The target was the glycine cleavage system H protein from Desulfarculus.

Target sequence: MEVAGYNFPDELYYDQNHFWARVEGDLVVMGTTDLTQKLAGEITFVDVPAEDDEVTQGKPFGSIESGKWVGRVYAPVSGSVAQGNEALEDEPELINADCYGAGWICKIKPSDLPAELGGLMQGQAYADWVLGEIERMNKEQA

Starting minibinder sequence: SLLELPRSKRAVVKEYQHQIMHAPSNEVRLVLLDQADAVTLASYELFAGIQARQRRDGASEADAKTVLYAVNFFRYHLGKIRQLRADTLAEMQ

Modelled complex:
């Protein structure tokens, strides 16, 4: 779906820190959204987590940076990192080119996915929430 | 482009991260953190120097991006190493 000129695929889960989650078998693939990559500009560094790193839903575990912005990477679900996207170490701008595909940040083996999906948003509920956030951001910059 | 030097230097830092995470004591962890600091700082200075030469002499877009990522990687990890060292010392007191 499109919200205020930004794309948010309907099939994904989203958190309040602007990270997406896709359930793929036993794993959750995550990355940042079209909103973040457009506002940040060209990404120049992302901390790709190591296998077996522990992450906690809603807590930061890395950094994502551009020439004009520094942000933290937050886990959309708790668990252990199964795989980081090593392509981002050569081409961090994959996040700009394909944030929902090739620009994925890591895969997490979730510790309690059914319980934690309730803390995430989908579909129209996310569309309404993120529209409010975009309008707040625009007002603060005006 | 010449990708192998930064990849090999990053791999050394990642191996130190693994060893530090699994250190059997805070005393061993401090030794590993000091070794990681020395290696990470040396790699940062190496790539910062290459970047300065690129700015003076020019470089391809691909080479400039490779070196920029390396500078950012070693700067970020040096900060993490130093913060974890401070935290480890505080825990021991």
């Amino acid at each position: 779906m499109e919200v205020a000129g930004y794309n948010f695929p309907d099939e994904l889960y989203y958190d309040q820190n602007h990270f997406w989650a896709r359930v793929e078998g036993d794993l959750v693939v995550m990355g940042t959204t079209d909103l973040t990559q457009k506002l940040a500009g060209e990404i120049t560094f992302v901390d790709v987590p190591a296998e077996d790193d522990e992450v906690t839903q809603g807590k930061p575990f890395g950094s994502i940076e551009s020439g004009k912005w520094v942000g933290r990477v937050y886990a959309p679900v708790s668990g252990s990192v199964a795989q980081g996207n090593e392509a981002l170490e050569d081409e961090p701008e994959l996040i700009n080119a394909d944030c929902y595909g090739a620009g994925w940040i890591c895969k997490i083996k979730p510790s309690d996915l059914p319980a934690e999906l309730g803390g995430l948003m989908q579909g129209q509920a996310y569309a309404d929430w993120v529209l409010g956030e975009i309008e707040r951001m625009n007002k603060e910059q005006a | 482009s010449l990708l192998e030097l930064p990849r090999s230097k990053r791999a050394v830092v990642k191996e130190y991260q693994h060893q530090i995470m699994h250190a059997p004591s805070n005393e061993v962890r401090l030794v590993l953190l000091d070794q990681a600091d020395a290696v990470t700082l040396a790699s940062y200075e190496l790539f910062a120097g290459i970047q300065a030469r690129q700015r003076r002499d020019g470089a391809s877009e691909a080479d400039a991006k490779t070196v920029l990522y390396a500078v950012n990687f070693f700067r970020y990890h040096l900060g993490k190493i130093r913060q974890l060292r401070a935290d480890t010392l505080a825990e021991m007191q």

All structures and changes in binding described here were predicted by a computational model, and none was measured.

The first design carried Y76F, in the binder's third helix. Y76 lay against the target's F45, D47 and S63 and formed a hydrogen bond to D47. The mutation was predicted to diminish binding, and the starting design remained the running best. The model could not place the variant on the target with confidence. Since phenylalanine keeps the ring and lacks only the hydroxyl, the bond to D47 was probably part of what tyrosine contributed.

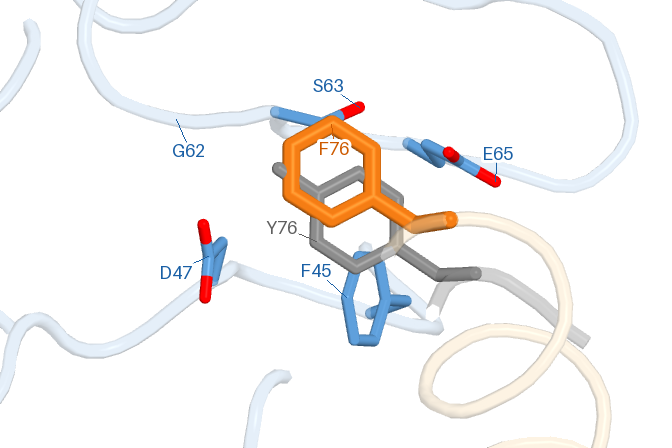
Y76F beside the target's F45, D47 and S63, with the old side chain in gray, the new one in orange and target residues in blue. Throughout, dashed lines are the polar contacts of just the one model drawn; the text follows the consensus of the predictions, so the two can differ.

R7A was made in the binder's first helix, where R7 formed a salt bridge with D90 on a helix of the target. The modelled interaction became weaker. A7 had no lasting contact with the target, the binder's R10 switched its salt bridge from D90 to E89, and the binder's K65 lost its bridge to the target's E42. Alanine is short and uncharged, and the loss of both bridges to D90 was a likely cause.

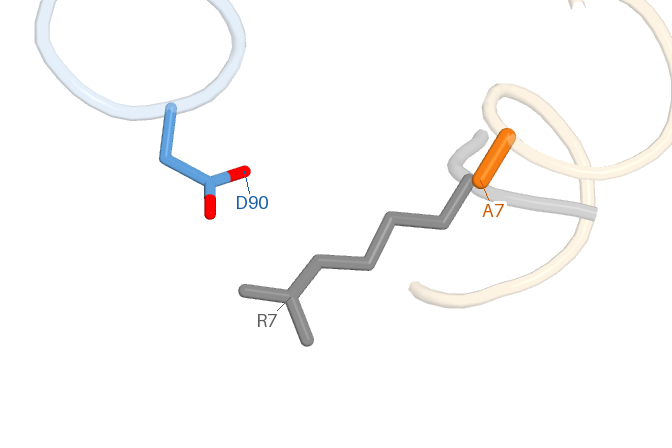
R7A and the target's D90.

The next design, R7E, put an acid in place of the same arginine that paired with the target's D90. It was inferior to the running best by the score and gave no reliable binding pose. Glutamate would set a negative charge opposite another, presumably turning an attraction into a repulsion.

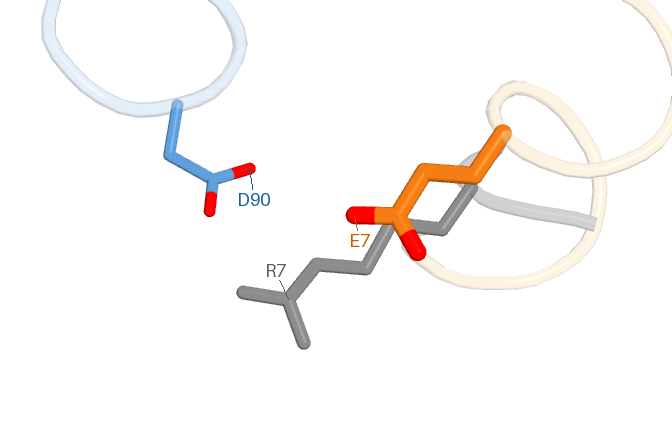
R7E shown with D90 of the target.

Y76H exchanged the tyrosine that covered the target's F45 and hydrogen-bonded to D47 for a smaller, polar ring. This was predicted to be harmful, and the binder's placement became uncertain. Histidine can donate a hydrogen bond, but its reach is shorter, so it may have been unable to serve both target residues as tyrosine did.

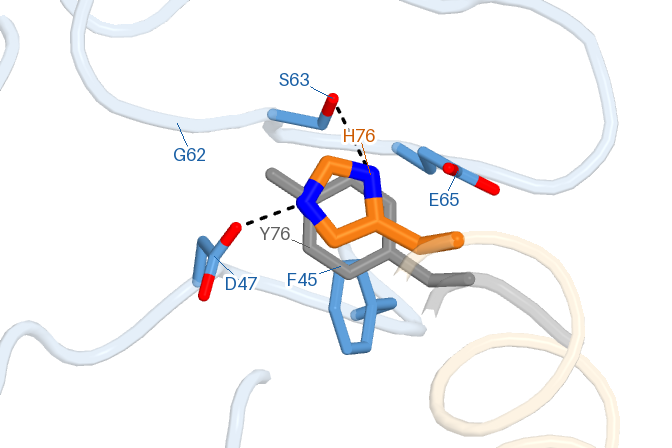
Y76H with the target's F45, D47, S63 and E65.

In the binder's first helix, K14Y replaced a lysine that formed a salt bridge with the target's E89. The modelled interaction became much weaker, and no dependable complex emerged. Tyrosine offers a hydroxyl but no positive charge, and its rigid ring was probably a poor substitute for a flexible amine beside this glutamate.

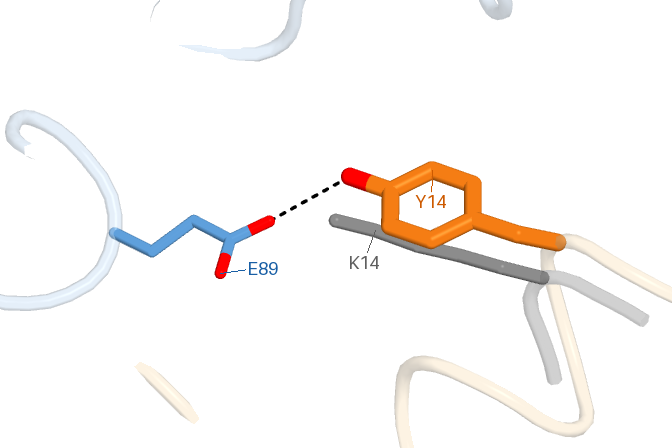
K14Y next to the target's E89.

Y69W enlarged an aromatic residue of the binder's third helix. Y69 rested on the target's F45, E89 and P92 and made a hydrogen bond to the backbone of V46. The mutation was predicted to diminish binding sharply. With no trustworthy pose, the cause could only be inferred: the wider indole may have fitted badly between the target's strand and helix, and it could not offer a donor where the tyrosine hydroxyl had been.

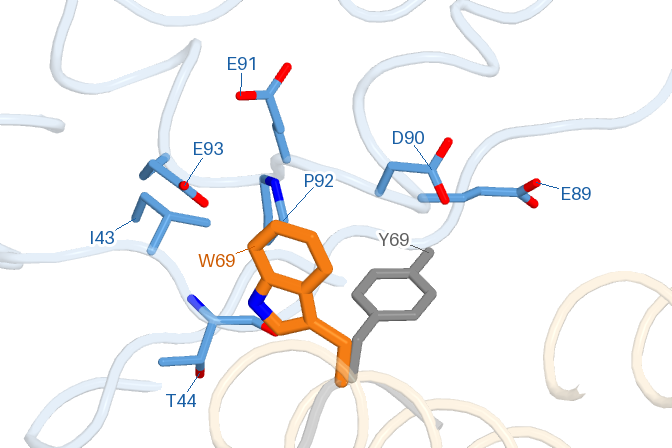
Y69W overlaid on the earlier design's pose, among target residues including T44, E89, D90 and P92.

R7K substituted one basic residue for another at the binder's salt bridge to the target's D90. It was predicted to be harmless, scoring about level with the starting design, which stayed the running best. K7 kept the bridge, although the binder's R10 lost its own to D90. Set beside the alanine and glutamate results, this suggested that position 7 needed a positive charge more than it needed arginine in particular.

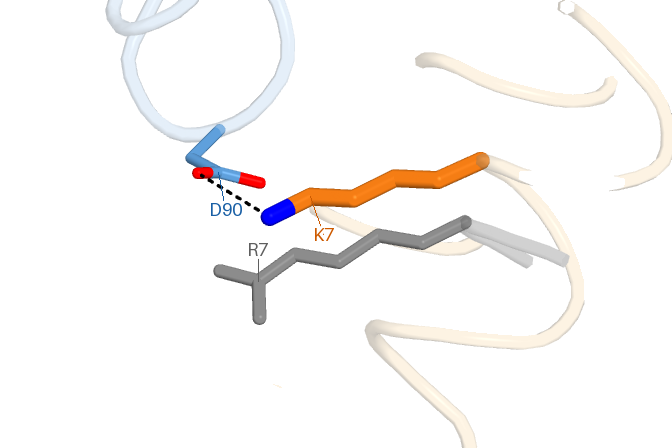
R7K facing the target's D90.

With Y76L, an aliphatic side chain took the place of the tyrosine that touched the target's F45, D47 and S63. The design was far inferior by the score, and the model settled on no convincing arrangement of the two chains. Leucine has neither a flat ring to lay against F45 nor a donor for D47, which may explain why it fared worse than phenylalanine or histidine.

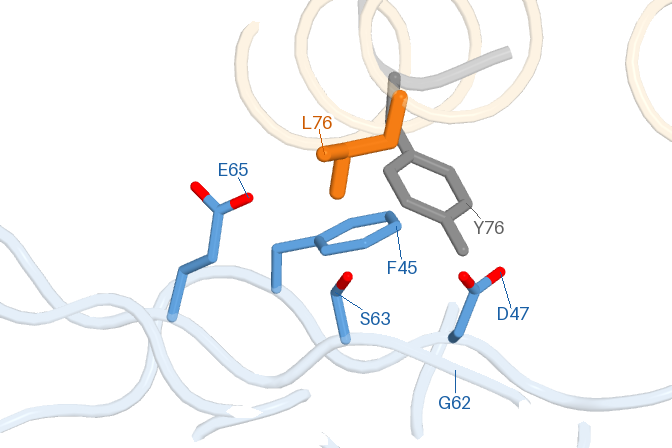
Y76L near the target's F45, D47 and S63.

Y76N introduced a small amide at the same position, again removing the ring on the target's F45 and the hydroxyl bonded to D47. The modelled interaction weakened. N76 still touched F45, but its hydrogen bond went to the target's E65. Elsewhere, the binder's H77 bonded to D47, its K14 bonded to the backbone of the target's V48, and its R10 moved from D90 to E89, while its K65 lost the bridge to E42. These new bonds evidently did not make up for the losses. All four substitutions were consistent with a site that favored a ring and a far-reaching donor together.

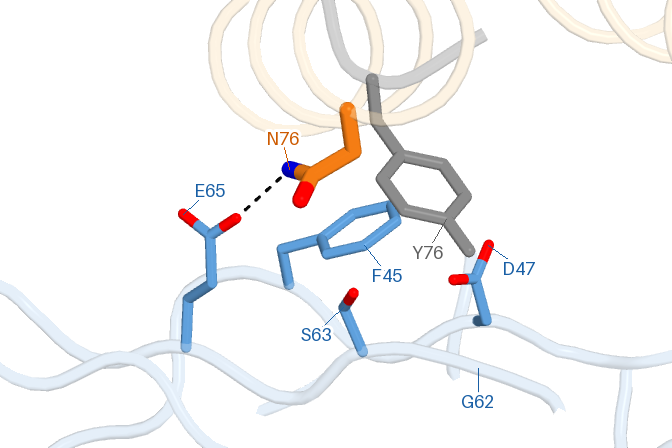
Y76N with the target's F45, D47 and E65.

K65E reversed a charge in the binder's third helix, where K65 bridged two target glutamates, E42 in a loop and E93 in a helix. The reversal was predicted to be very harmful and left the binding mode unresolved. It would remove both salt bridges and bring a third carboxylate between the two already there, so repulsion was the likely explanation.

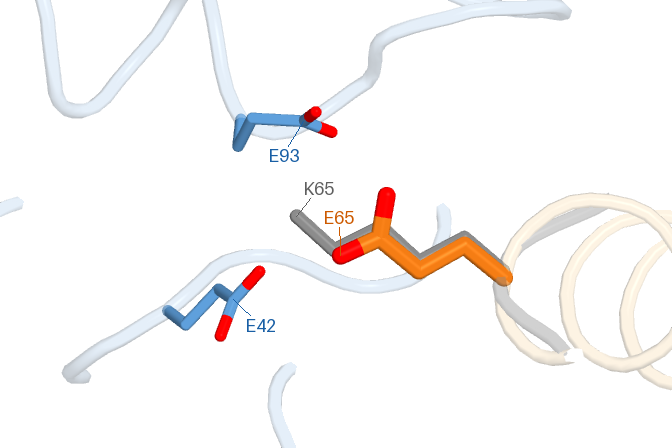
K65E superimposed on the earlier design's pose, with the target's E42 and E93.

R7V placed a short, branched hydrocarbon where the binder's arginine had paired with the target's D90. Binding was predicted to diminish, and the variant could not be docked reliably. Valine has nothing to offer a carboxylate and is also less at home in a helix. The result fitted the pattern at this position, where only the substitution that kept the charge had been tolerated.

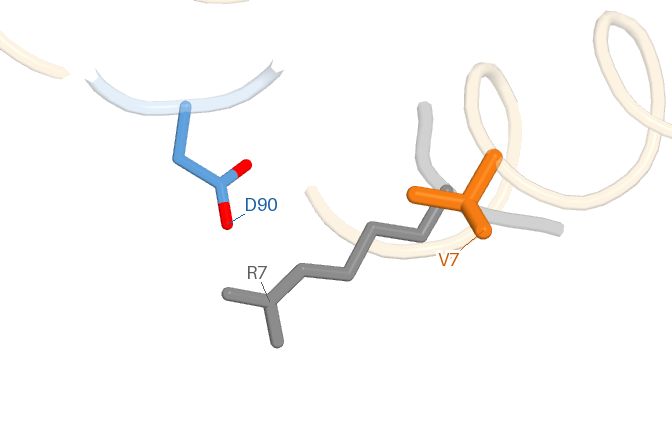
R7V opposite the target's D90.

K14I made a hydrophobic substitution for the binder lysine that paired with the target's E89. This design was far inferior to the running best by the score, and its position on the target was uncertain. Isoleucine and tyrosine differ greatly in shape, so their similar outcomes pointed to what both lacked, the positive charge.

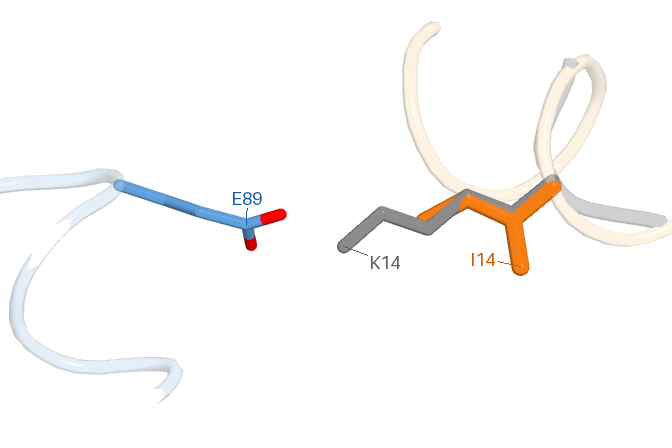
K14I laid onto the earlier design's pose, beside the target's E89.

F73W enlarged a ring in the binder's third helix whose only target contact had been with F45. The modelled interaction became much stronger, and this design became the running best. W73 kept the contact with F45 and also reached the target's E89, both lying against it and forming a hydrogen bond. The indole, with a broad face and an NH donor, seemed well suited to a site where an aromatic residue neighbored an acid.

The surrounding contacts shifted as well. The binder's R7 now pressed against the target's D90, and its R10 gained both close contact and a salt bridge with E89. The binder's Y69 gave up F45, E89 and its bond to the V46 backbone, so those contacts were apparently dispensable once tryptophan was present.

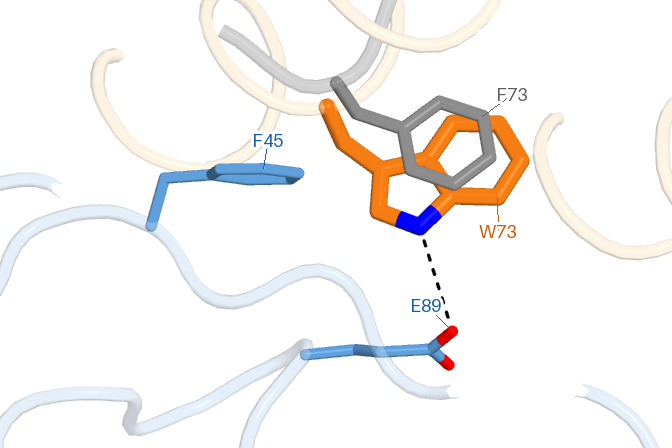
F73W with the target's F45 and E89.

R10L was made on the new running best, which carried W73. In the binder's first helix, R10 lay along the target's E89 and formed salt bridges with both E89 and D90. The mutation was predicted to diminish binding greatly, and it yielded no credible pose. Leucine might mimic the hydrocarbon part of arginine, but it would leave both acids without this charged partner.

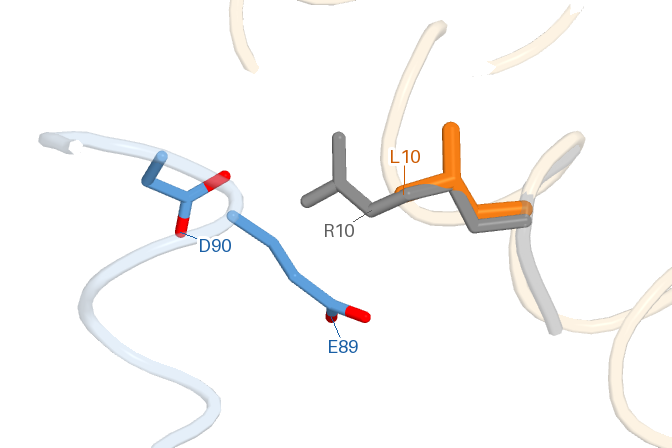
R10L overlaid on the earlier design's pose, with the target's E89 and D90.

W73Y tested another aromatic donor in place of the tryptophan that touched the target's F45 and hydrogen-bonded to E89. By the score it was far inferior. Y73 contacted only F45. The binder's Y69 returned to F45 and the V46 backbone, and its K65 regained the bridge to E93. In the binder's first helix, however, L3 and R7 no longer rested against the target's D90, and K14 lost a salt bridge with E86. Neither phenylalanine nor tyrosine had engaged E89 from this position, which suggested that the indole's size and the placement of its donor mattered more than simply having a polar ring.

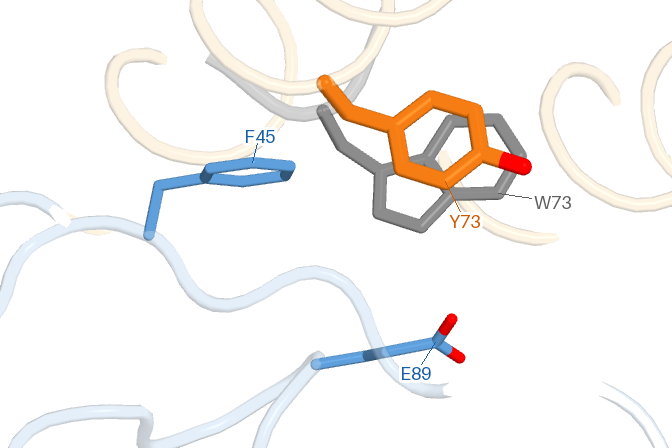
W73Y beside the target's F45 and E89.

K65W replaced the binder lysine that, in the running best, formed a salt bridge with the target's E42. The modelled interaction was much weaker, and the model found no well-defined complex. As with glutamate at this position, the positive charge was gone from an acidic patch, and the bulk of tryptophan may have added crowding.

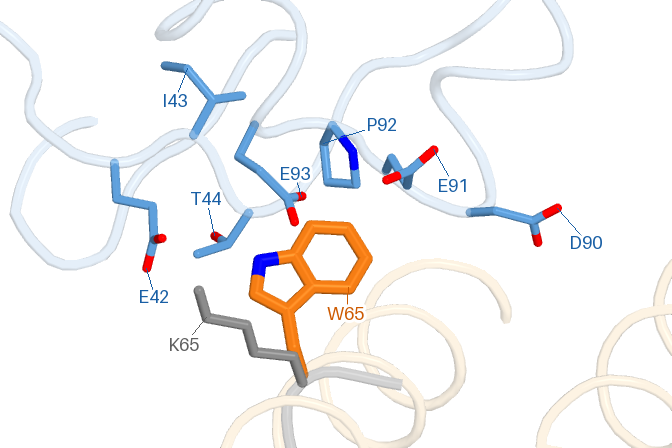
K65W placed on the earlier design's pose, near target residues including E42, T44 and E93.

R10F put an aromatic ring in place of the binder arginine that bridged the target's E89 and D90. It was predicted to be strongly harmful, with no secure placement of the binder. Phenylalanine is flat, like arginine's guanidinium group, but has neither charge nor hydrogen-bond donors. Together with the leucine result, this implied that nonpolar contact could not stand in for the two salt bridges.

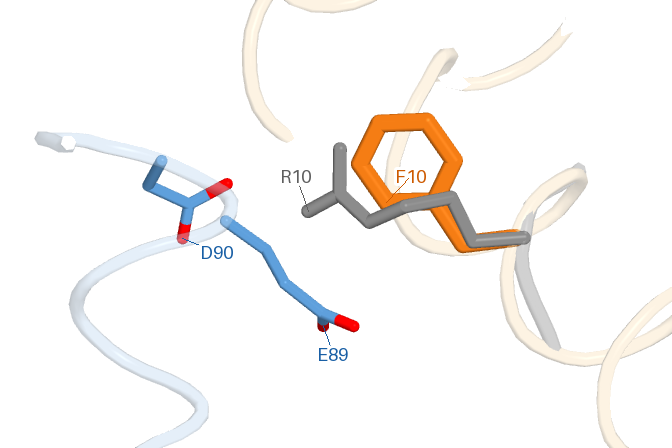
R10F superimposed on the earlier design's pose, next to the target's E89 and D90.

M21K lay farther along the binder's first helix, where methionine only grazed D53 on a strand of the target. The mutation was predicted to boost binding, and the design, now carrying both W73 and K21, became the running best. K21 formed a salt bridge with D53 and a hydrogen bond to the backbone of the target's D52. Lysine is about as long and flexible as methionine, and its charged tip probably turned a marginal contact into a useful one.

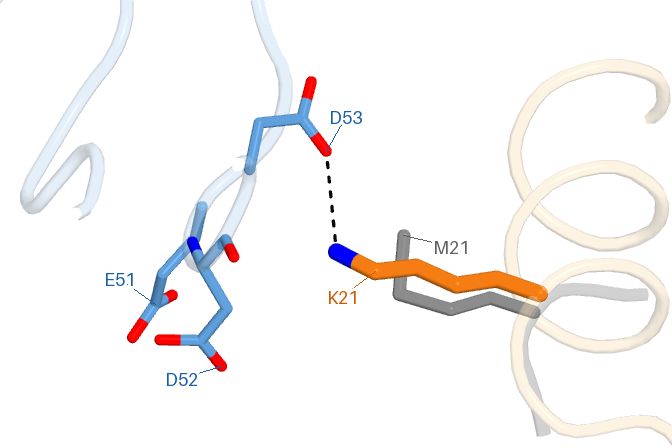
M21K with the target's E51, D52 and D53.

K21L replaced that lysine, with its bridge to the target's D53 and its bond to the D52 backbone, with a branched nonpolar residue. The modelled interaction grew weaker, so K21 was retained. L21 lay against D52 but made neither polar contact. Both methionine and leucine had thus been inferior to lysine, suggesting that this acidic stretch favored charge over hydrophobic contact.

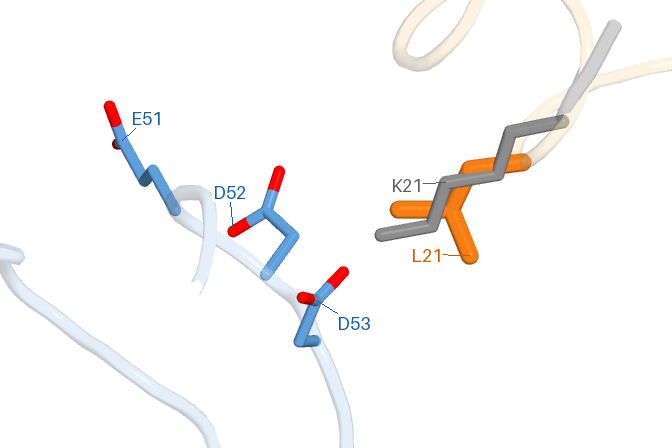
K21L near the target's E51, D52 and D53.

The best design overall combined F73W and M21K. It was far superior to the starting design by the score, and its interface was predicted with confidence.

Final minibinder sequence: SLLELPRSKRAVVKEYQHQIKHAPSNEVRLVLLDQADAVTLASYELFAGIQARQRRDGASEADAKTVLYAVNWFRYHLGKIRQLRADTLAEMQ

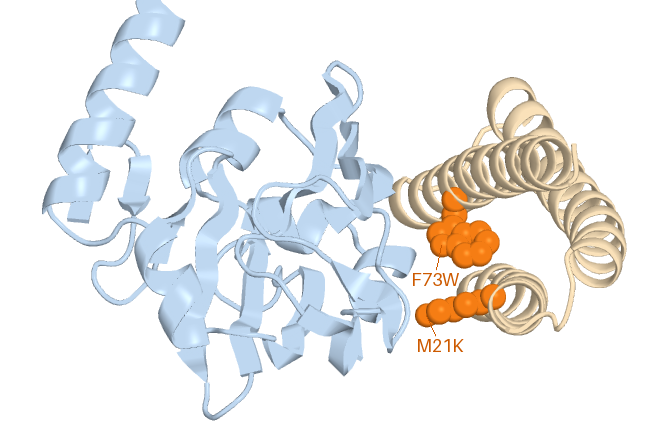
The whole final complex, with the target in pale blue, the binder in pale orange and the side chains that differ from the start as orange spheres.

Taken together, the predictions favored a binder with an aromatic core on the target's F45 and positive charges facing the surrounding acids. The binder's third helix supplied the core. Position 73 favored tryptophan, which spanned F45 and E89, and position 76 favored tyrosine, which covered F45 and hydrogen-bonded to D47. Position 69 favored tyrosine over tryptophan, and in the final model it lay on the target's T44, D90, P92 and E93 and bonded to E93.

The binder's first helix supplied most of the charged contacts: arginine or lysine at position 7 for the target's D90, arginine at 10 for E89 and D90, lysine at 14 for E86 and E89, and lysine at 21 for D53 and the D52 backbone. On the third helix, lysine was favored at position 65, opposite E42. The binder's R75 and K80 also paired with the target's E65 and D47, and its L3, L68 and N72 added contacts, but none of these was mutated, so their importance remained untested.

The predictions disfavored acids at binder positions 7 and 65, uncharged residues in place of any of the basic ones tested, smaller rings at 73, and replacements at 76 that gave up the tyrosine's ring or hydroxyl. Added bulk was predicted to help only at position 73, where it also brought a hydrogen bond to the target.